Interviewer: The target is SecB, a preprotein translocase subunit from Lactobacillus.

Target sequence: MAALEFKNYIVNDVSYIKNKYFDNSEKRINLRPVFNADFKIDKNNIQVKLNVLVGSLEDKKVPFKVECEIIGEFIYDEDQNDTEISKETIIKNNTVAILYPYVRQLIASITQQSNEYPTYILPTINVARVLEKQNKK

Starting minibinder: GSYKFKLTKDGFLFPPSGDKRLINRQIIIDIIRQNYLIAKDEGKLKDSELKAKLRKVLLRYYSEEEVDEIFREVFQ

Predicted complex (target, then binder):
């Protein structure tokens, strides 16, 4: 019994590129992730593309650019949802909540293997809300 | 396989059933953390009340010792 079924995810892109213009005298490195999500809904079949970009190749204050994009597949089961929470809210919030940990894990793994800079761990934030605020108009 | 998530009235998704190859313990911890943050932002419950409800749901699937450990990891 489930309102949301997670089928699987695939990795569409994972890349790490060292920023050769990075100023090695920088004492503090501030890396802010940029999030993007795309939702394709066909009745109860839901495809969610989650993209996270960290760093830049154009900013001398950051040491690298890392990007991760995964596509998750879900099924929504309306009959199993006995809450007042709408299908749209579940798709927007809970699919992202399931996928974000995998992106965190992939980015942590690839930055760790760079063997030059500390492992980058994505922040503990409500990513669904960040995405919502970016797309409000 | 696939993983089925039950949604609670407070917005928690618990627990997945199915093949553990895709969802390991660290992923479960992170999913719980993400869902807690969502429930906190969408709901009107005090933090202490929301944590109490989360604990009740987790106890249906985990031992008290495991729930204590999960709480330490989620809310550290």
């Amino acid at each position: 019994m489930a309102a949301l079924e997670f089928k699987n995810y695939i990795v569409n892109d994972v890349s790490y590129i060292k920023n050769k213009y990075f100023d090695n005298s920088e004492k503090r490195i501030n890396l802010r992730p940029v999030f993007n999500a795309d939702f394709k809904i066909d009745k109860n079949n839901i495809q969610v593309k989650l993209n996270v970009l960290v760093g830049s190749l154009e900013d001398k204050k950051v040491p690298f650019k890392v990007e991760c994009e995964i596509i998750g597949e879900f099924i929504y089961d309306e009959d199993q949802n006995d809450t007042e929470i709408s299908k749209e809210t579940i798709i927007k919030n809970n699919t992202v909540a399931i996928l974000y940990p995998y992106v965190r894990q992939l980015i942590a793994s690839i930055t760790q293997q760079s063997n030059e800079y500390p492992t980058y761990i994505l922040p503990t934030i409500n990513v669904a809300r960040v995405l919502e605020k970016q797309n409000k108009k | 396989g696939s993983y089925k998530f039950k949604l609670t009235k407070d917005g928690f998704l618990f627990p997945p059933s199915g093949d553990k190859r895709l969802i390991n313990r660290q992923i479960i911890i992170d999913i719980i953390r993400q869902n807690y943050l969502i429930a906190k932002d969408e709901g009107k419950l005090k933090d202490s009340e929301l944590k109490a409800k989360l604990r009740k749901v987790l106890l249906r699937y985990y031992s008290e010792e495991e729930v204590d450990e999960i709480f330490r990891e989620v809310f550290q």

How does it sit?

Designer: The binder's first strand pairs with the target's A3, L4 and F6. Its first helix lies along target N93 to Q105 and reaches the loop around target I125. These structures and all outcomes are computed predictions, not laboratory measurements.

Interviewer: If the binder carried F5Y/I23L/Q34K, would predicted binding suffer?

Designer: Yes, badly, and no reliable pose remains. Binder F5 rested against target F6 and I98, Q34 hydrogen-bonded to target I125's backbone, and I23 made only glancing contact. A hydroxyl or charge may suit those first two sites poorly.

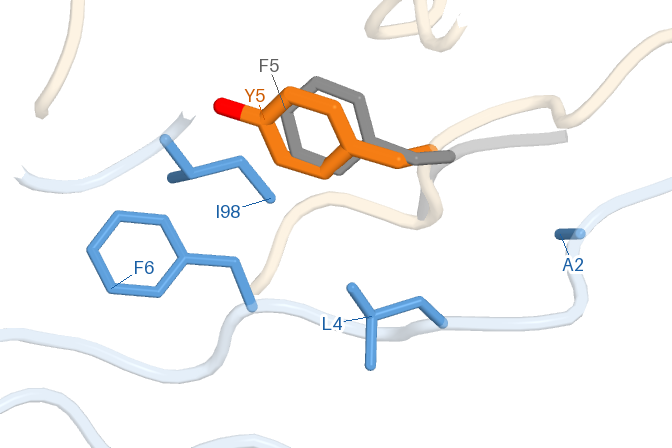
F5Y near target L4, F6 and I98, with the old side chain gray, the new orange and target residues blue. Dashes in these pictures mark polar contacts in a single prediction; the description keeps to bonds found in a majority of the models.

Interviewer: Any binding penalty from K4E/I27W/Q34M?

Designer: Yes, a large predicted one. Methionine 34 still lies against target A97 and Y100, but cannot make glutamine's hydrogen bond. Tryptophan 27 trades contact with target Q105 for a hydrogen bond to target Y102, and glutamate 4 leaves the like-charged target E5.

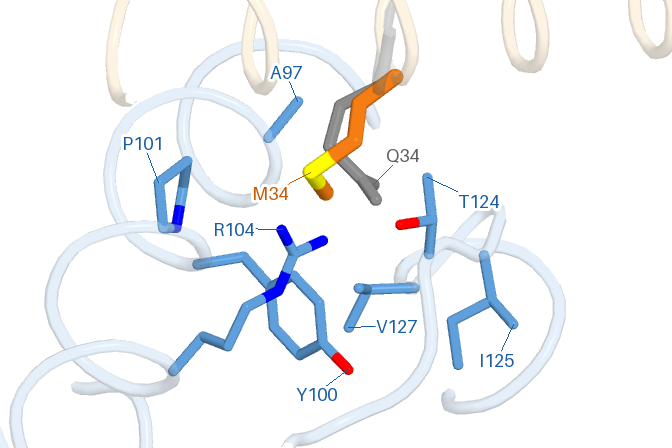
Q34M among target A97, Y100, P101 and I125.

Interviewer: Should Y3M/I23M/I28L go into affinity maturation?

Designer: Yes, it is predicted to boost binding and becomes the parent. Methionine 3 keeps tyrosine's backbone pairing and side-chain contact with target F6. Position 23 remains peripheral and 28 has no lasting contact, so the contacts don't explain the gain.

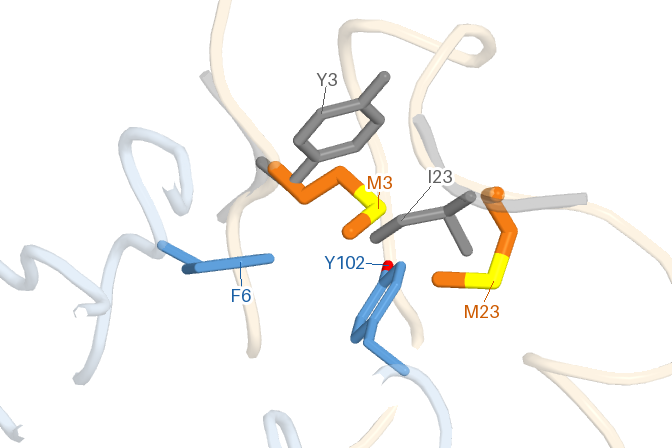
Y3M/I23M beside target F6 and Y102.

Interviewer: Is binding gained or reduced with M3G/I27L/R33D?

Designer: Sharply reduced, in the prediction. Glycine 3 loses the pairing with target F6, perhaps because it makes the strand too flexible. Leucine 27 keeps isoleucine's partners. Aspartate 33 removes a like charge near target R104 and hydrogen-bonds to target T124, without rescuing the combination.

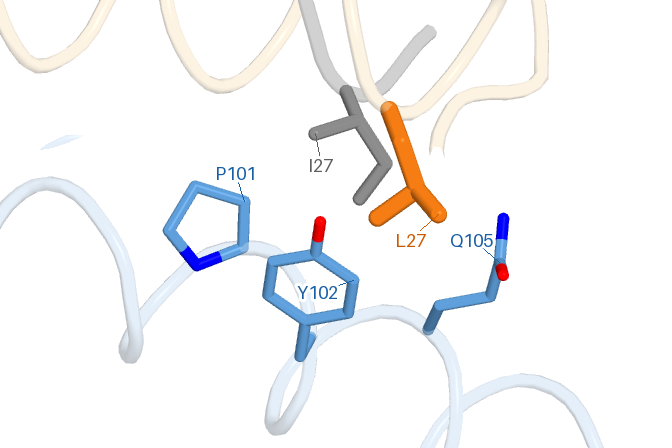
I27L against target P101, Y102 and Q105.

Interviewer: Would binding suffer with L7H/G11V/I31V?

Designer: Yes, it is expected to weaken, and the pose moves. Binder L7 nestled against target T83, I85 and I90, a largely greasy patch that the more polar histidine leaves. Valine 31 now meets target I98, while 11 stays marginal.

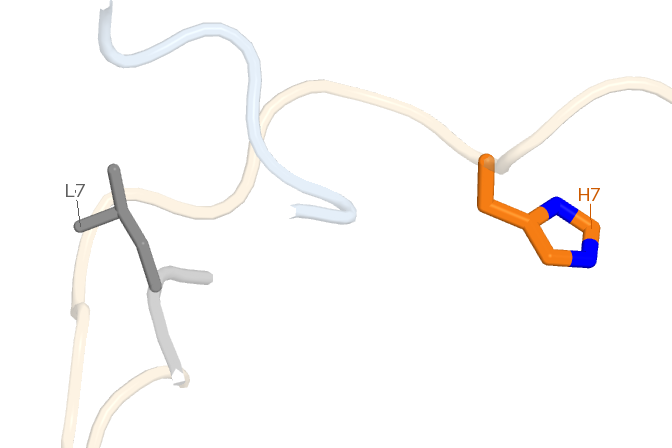
L7H, with the old binder overlaid on the new pose and no target residue close enough to draw.

Interviewer: Any penalty from K9P/D30W/D41K?

Designer: Yes, a heavy predicted penalty. The salt bridges from binder D30 to target R104 and D41 to target R129 both disappear. Tryptophan's broader contact and lysine 41's new bridge to target E132 apparently don't compensate. Position 9 only grazes the target either way.

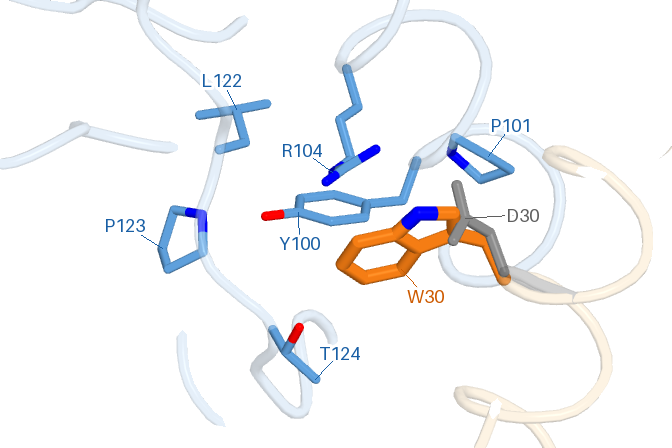
D30W near target Y100, P101, R104 and T124.

Interviewer: Does K20S/I32T/N35L belong in affinity maturation?

Designer: Yes, modelled binding improves, making this the parent. Positions 20 and 32 have no lasting target contact, and 35 brushes target N94 before and after. Elsewhere, binder R21 gains a hydrogen bond to target N8, but no single edit can be credited.

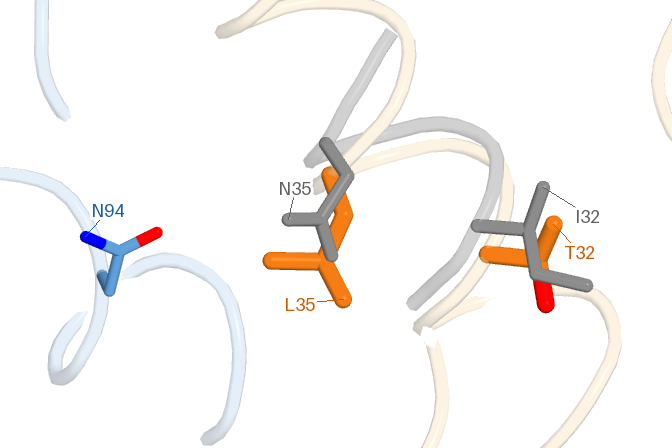
N35L/I32T with target N94.

Interviewer: Is binding gained or reduced with M3Y/M23A/L35N?

Designer: Greatly reduced, by prediction. Restoring tyrosine 3 and asparagine 35 leaves their contacts unchanged, and 23 stays off the target. However, binder L22 loses target F6 and Y9, so shrinking its neighbour may unsettle that loop.

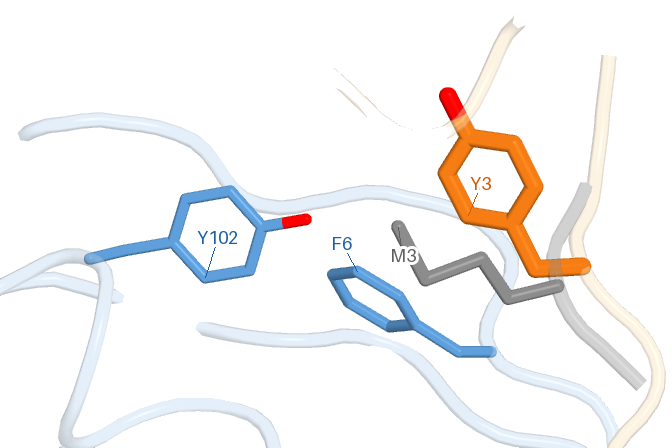
M3Y beside target F6 and Y102.

Interviewer: If K6P/S17K/S48E were made, would binding suffer?

Designer: No, it is predicted to hold about steady, and the parent stays. Position 6 only skims the target's N-terminus as either residue, while 17 and 48 make no lasting contact. That probably explains the tolerance.

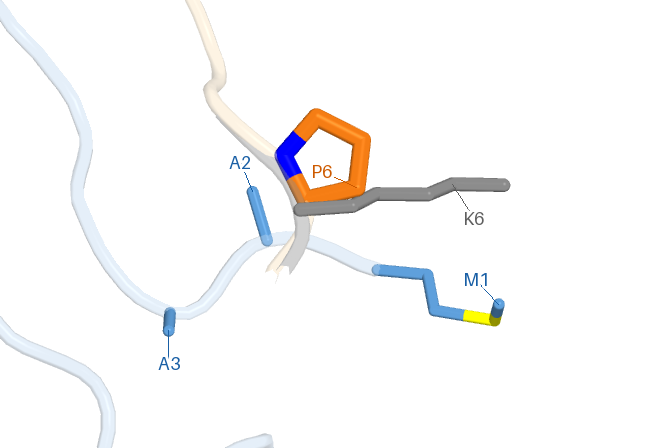
K6P next to target M1, A2 and A3.

Interviewer: Any binding penalty from F5L/L13F/I31L?

Designer: Yes, a large computed one. Leucine 5 preserves the strand pairing, and both it and leucine 31 touch target I98. Phenylalanine 13 loses leucine's hold on target L4 and N94, suggesting that being hydrophobic is not enough without the shape to fit.

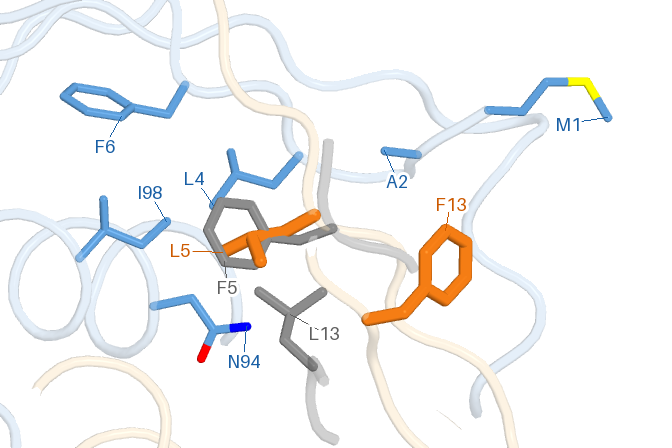
F5L/L13F near target L4, F6, N94 and I98.

Interviewer: Should M3Y/K6V/R33I go into maturation?

Designer: No, it is predicted to undermine binding severely. Tyrosine 3 keeps the backbone pairing but loses side-chain contact with target F6. Isoleucine 33 hardly reaches target T124, where the longer arginine rested, and 6 remains peripheral.

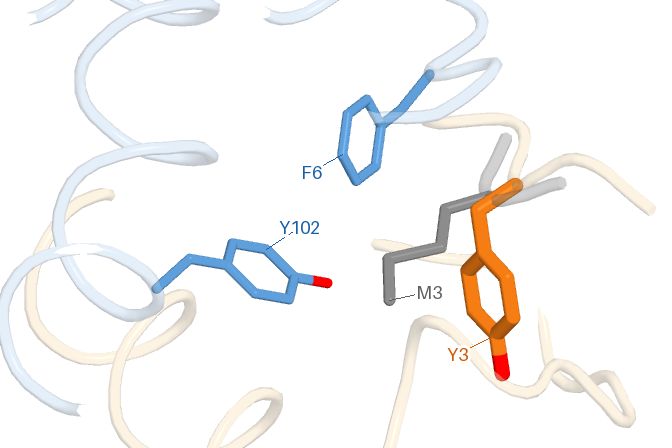
M3Y with target F6 and Y102.

Interviewer: Gained or reduced with K4E/I27R/Q34H?

Designer: Predicted binding is much reduced, with no dependable pose. Binder K4 lay against target E5, which could repel glutamate. Arginine puts charge where I27 covered target P101 and Y102, and histidine may miss Q34's hydrogen bond to target I125.

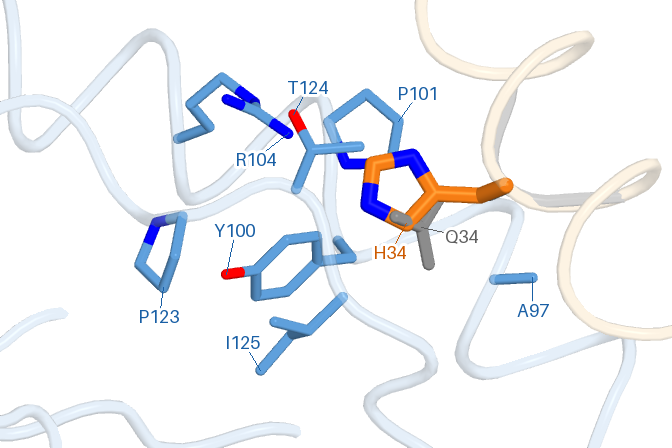
Q34H near target A97, Y100, P101 and I125.

Interviewer: Would S2K/Q26A/I31A make binding suffer?

Designer: Yes, greatly in the model, which finds no convincing pose. Binder S2 hydrogen-bonded to target E5 beside target K7, which might repel lysine. Q26 and I31 touched the target only lightly, though I31 could be supporting the binder's fold.

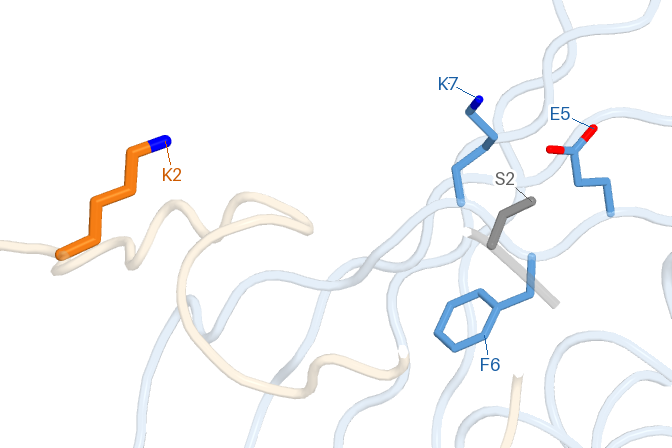
S2K by target E5, F6 and K7, with the variant overlaid on the earlier pose.

Interviewer: Any penalty from M3A/K9R/L13I?

Designer: Yes, a steep predicted one. All three positions lose contact: 3 with target F6, 13 with target L4 and N94, and 9 its faint touch on target T83. Binder F5 also unpairs from target A3, suggesting that strand and loop depend on each other.

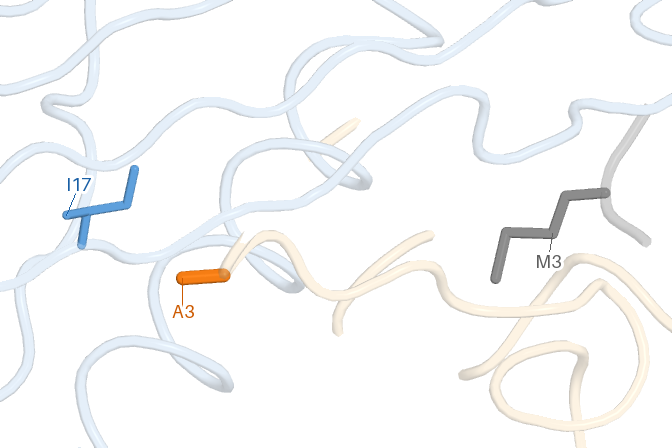
M3A with target I17, the old binder overlaid on the new pose.

Interviewer: Should T8S/G11T/I27R go forward for maturation?

Designer: No, expected binding falls sharply and the pose becomes uncertain. Binder T8 and G11 only skimmed target T83, although glycine may permit a turn that threonine resists. Arginine again replaces I27's nonpolar contact with target P101 and Y102.

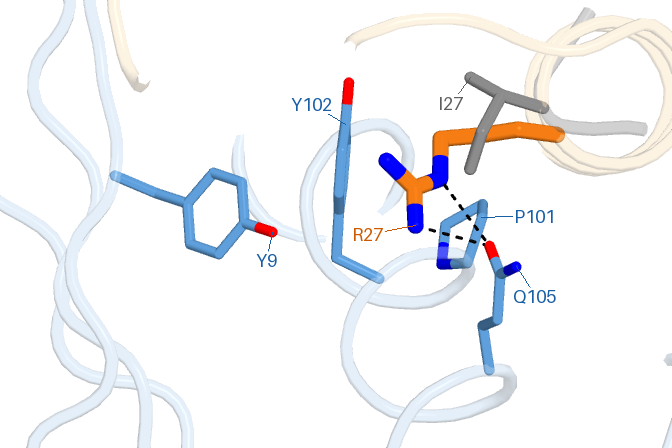
I27R among target Y9, P101, Y102 and Q105.

Interviewer: Is binding gained or reduced with F5W/K6E/I38T?

Designer: Strongly reduced in the prediction, and the binder repositions. The bulkier tryptophan 5 touches target F6 but loses the strand pairing and target I98. Glutamate 6 lands near target E5, an unfavorable charge match. Threonine 38 keeps isoleucine's contact with target N93.

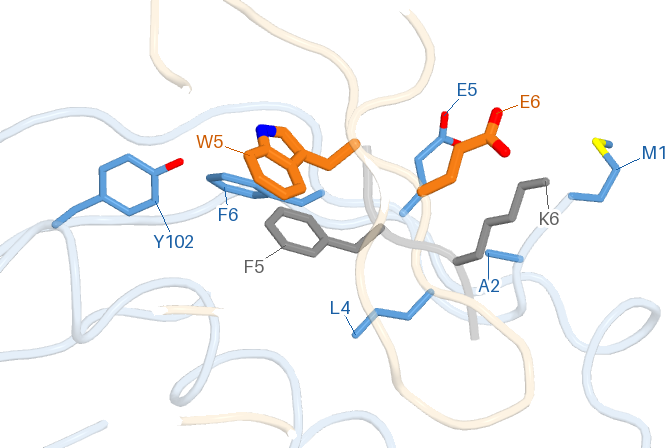
F5W/K6E near target L4, E5 and F6, with the old binder overlaid on the new pose.

Interviewer: If S2P/I27V/D41N were made, would binding suffer?

Designer: Yes, heavily by prediction, leaving no trustworthy pose. Proline cannot donate serine's hydrogen bond to target E5, valine offers less surface to target P101 and Y102, and neutral asparagine cannot form a salt bridge with target R129. Any of these could contribute.

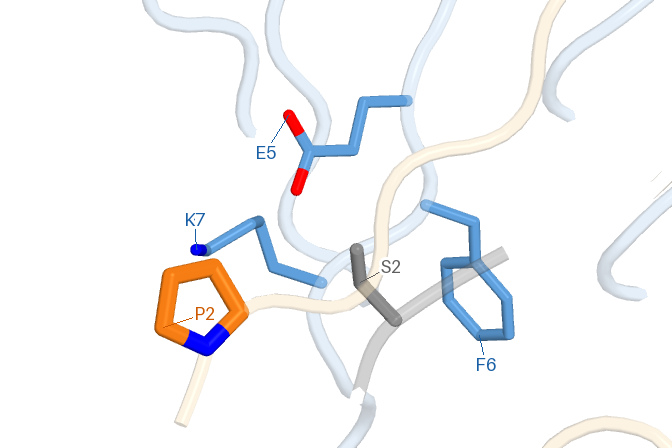
S2P by target E5, F6 and K7, with the variant overlaid on the earlier pose.

Interviewer: Any binding penalty from F5H/L7F/K9Q?

Designer: Yes, a large modelled penalty, with a displaced pose. Position 5 loses its strand pairing and target I98, 7 leaves the patch around target T83 and I90, and 9 loses its light contact. Histidine may be too polar and phenylalanine too bulky.

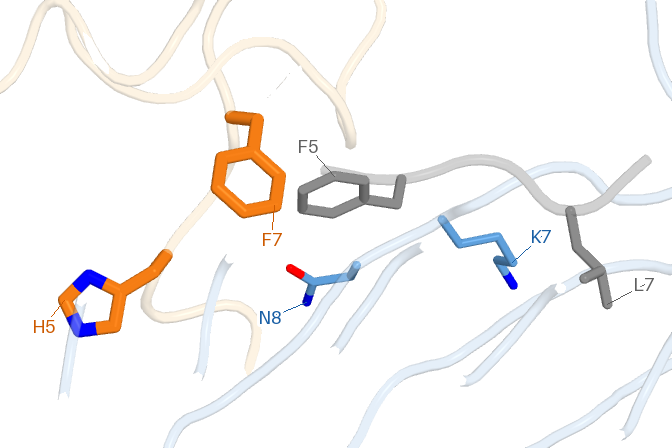
L7F/F5H with target K7 and N8, the old binder overlaid on the new pose.

Interviewer: Which design is best overall?

Designer: The one carrying Y3M/I23M/I28L and K20S/I32T/N35L. It is predicted to bind far better than the start, with a confidently modelled interface.

Final sequence: GSMKFKLTKDGFLFPPSGDSRLMNRQILIDITRQLYLIAKDEGKLKDSELKAKLRKVLLRYYSEEEVDEIFREVFQ

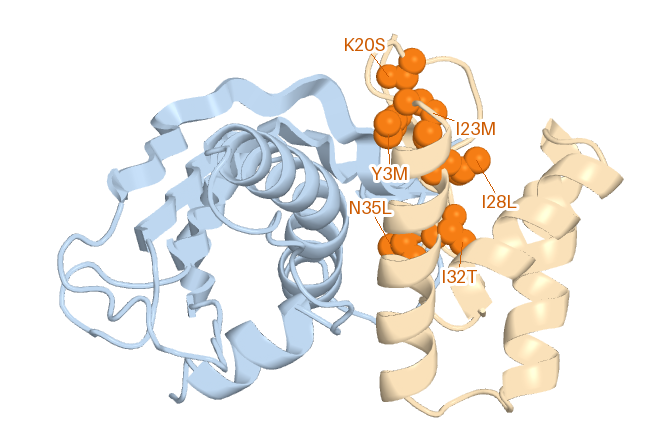
The final complex, with the target pale blue, the binder pale orange and side chains changed from the start as orange spheres.

Interviewer: So what does this target want?

Designer: The predictions favor a strand paired with target A3, L4 and F6, carrying binder M3 and F5, with S2 bonding to target E5. In the binder's loops, they favor leucine at 7 against target I90, at 13 against target L4, and at 22 against target Y9 and Y102.

On the binder's helix, they favor nonpolar I27 over target P101 and Y102, glutamine at 34 for target I125's backbone, and acidic D30 and D41 opposite target R104 and R129. Binder L37 and I38 add hydrophobic contact.

They argue against tiny residues at binder position 3, larger or more polar ones at 5 and 7, charge at 27, and losing either acid. Since edits came in groups, these individual preferences are inferences. Both gains came with the main contacts preserved and mostly peripheral residues changed.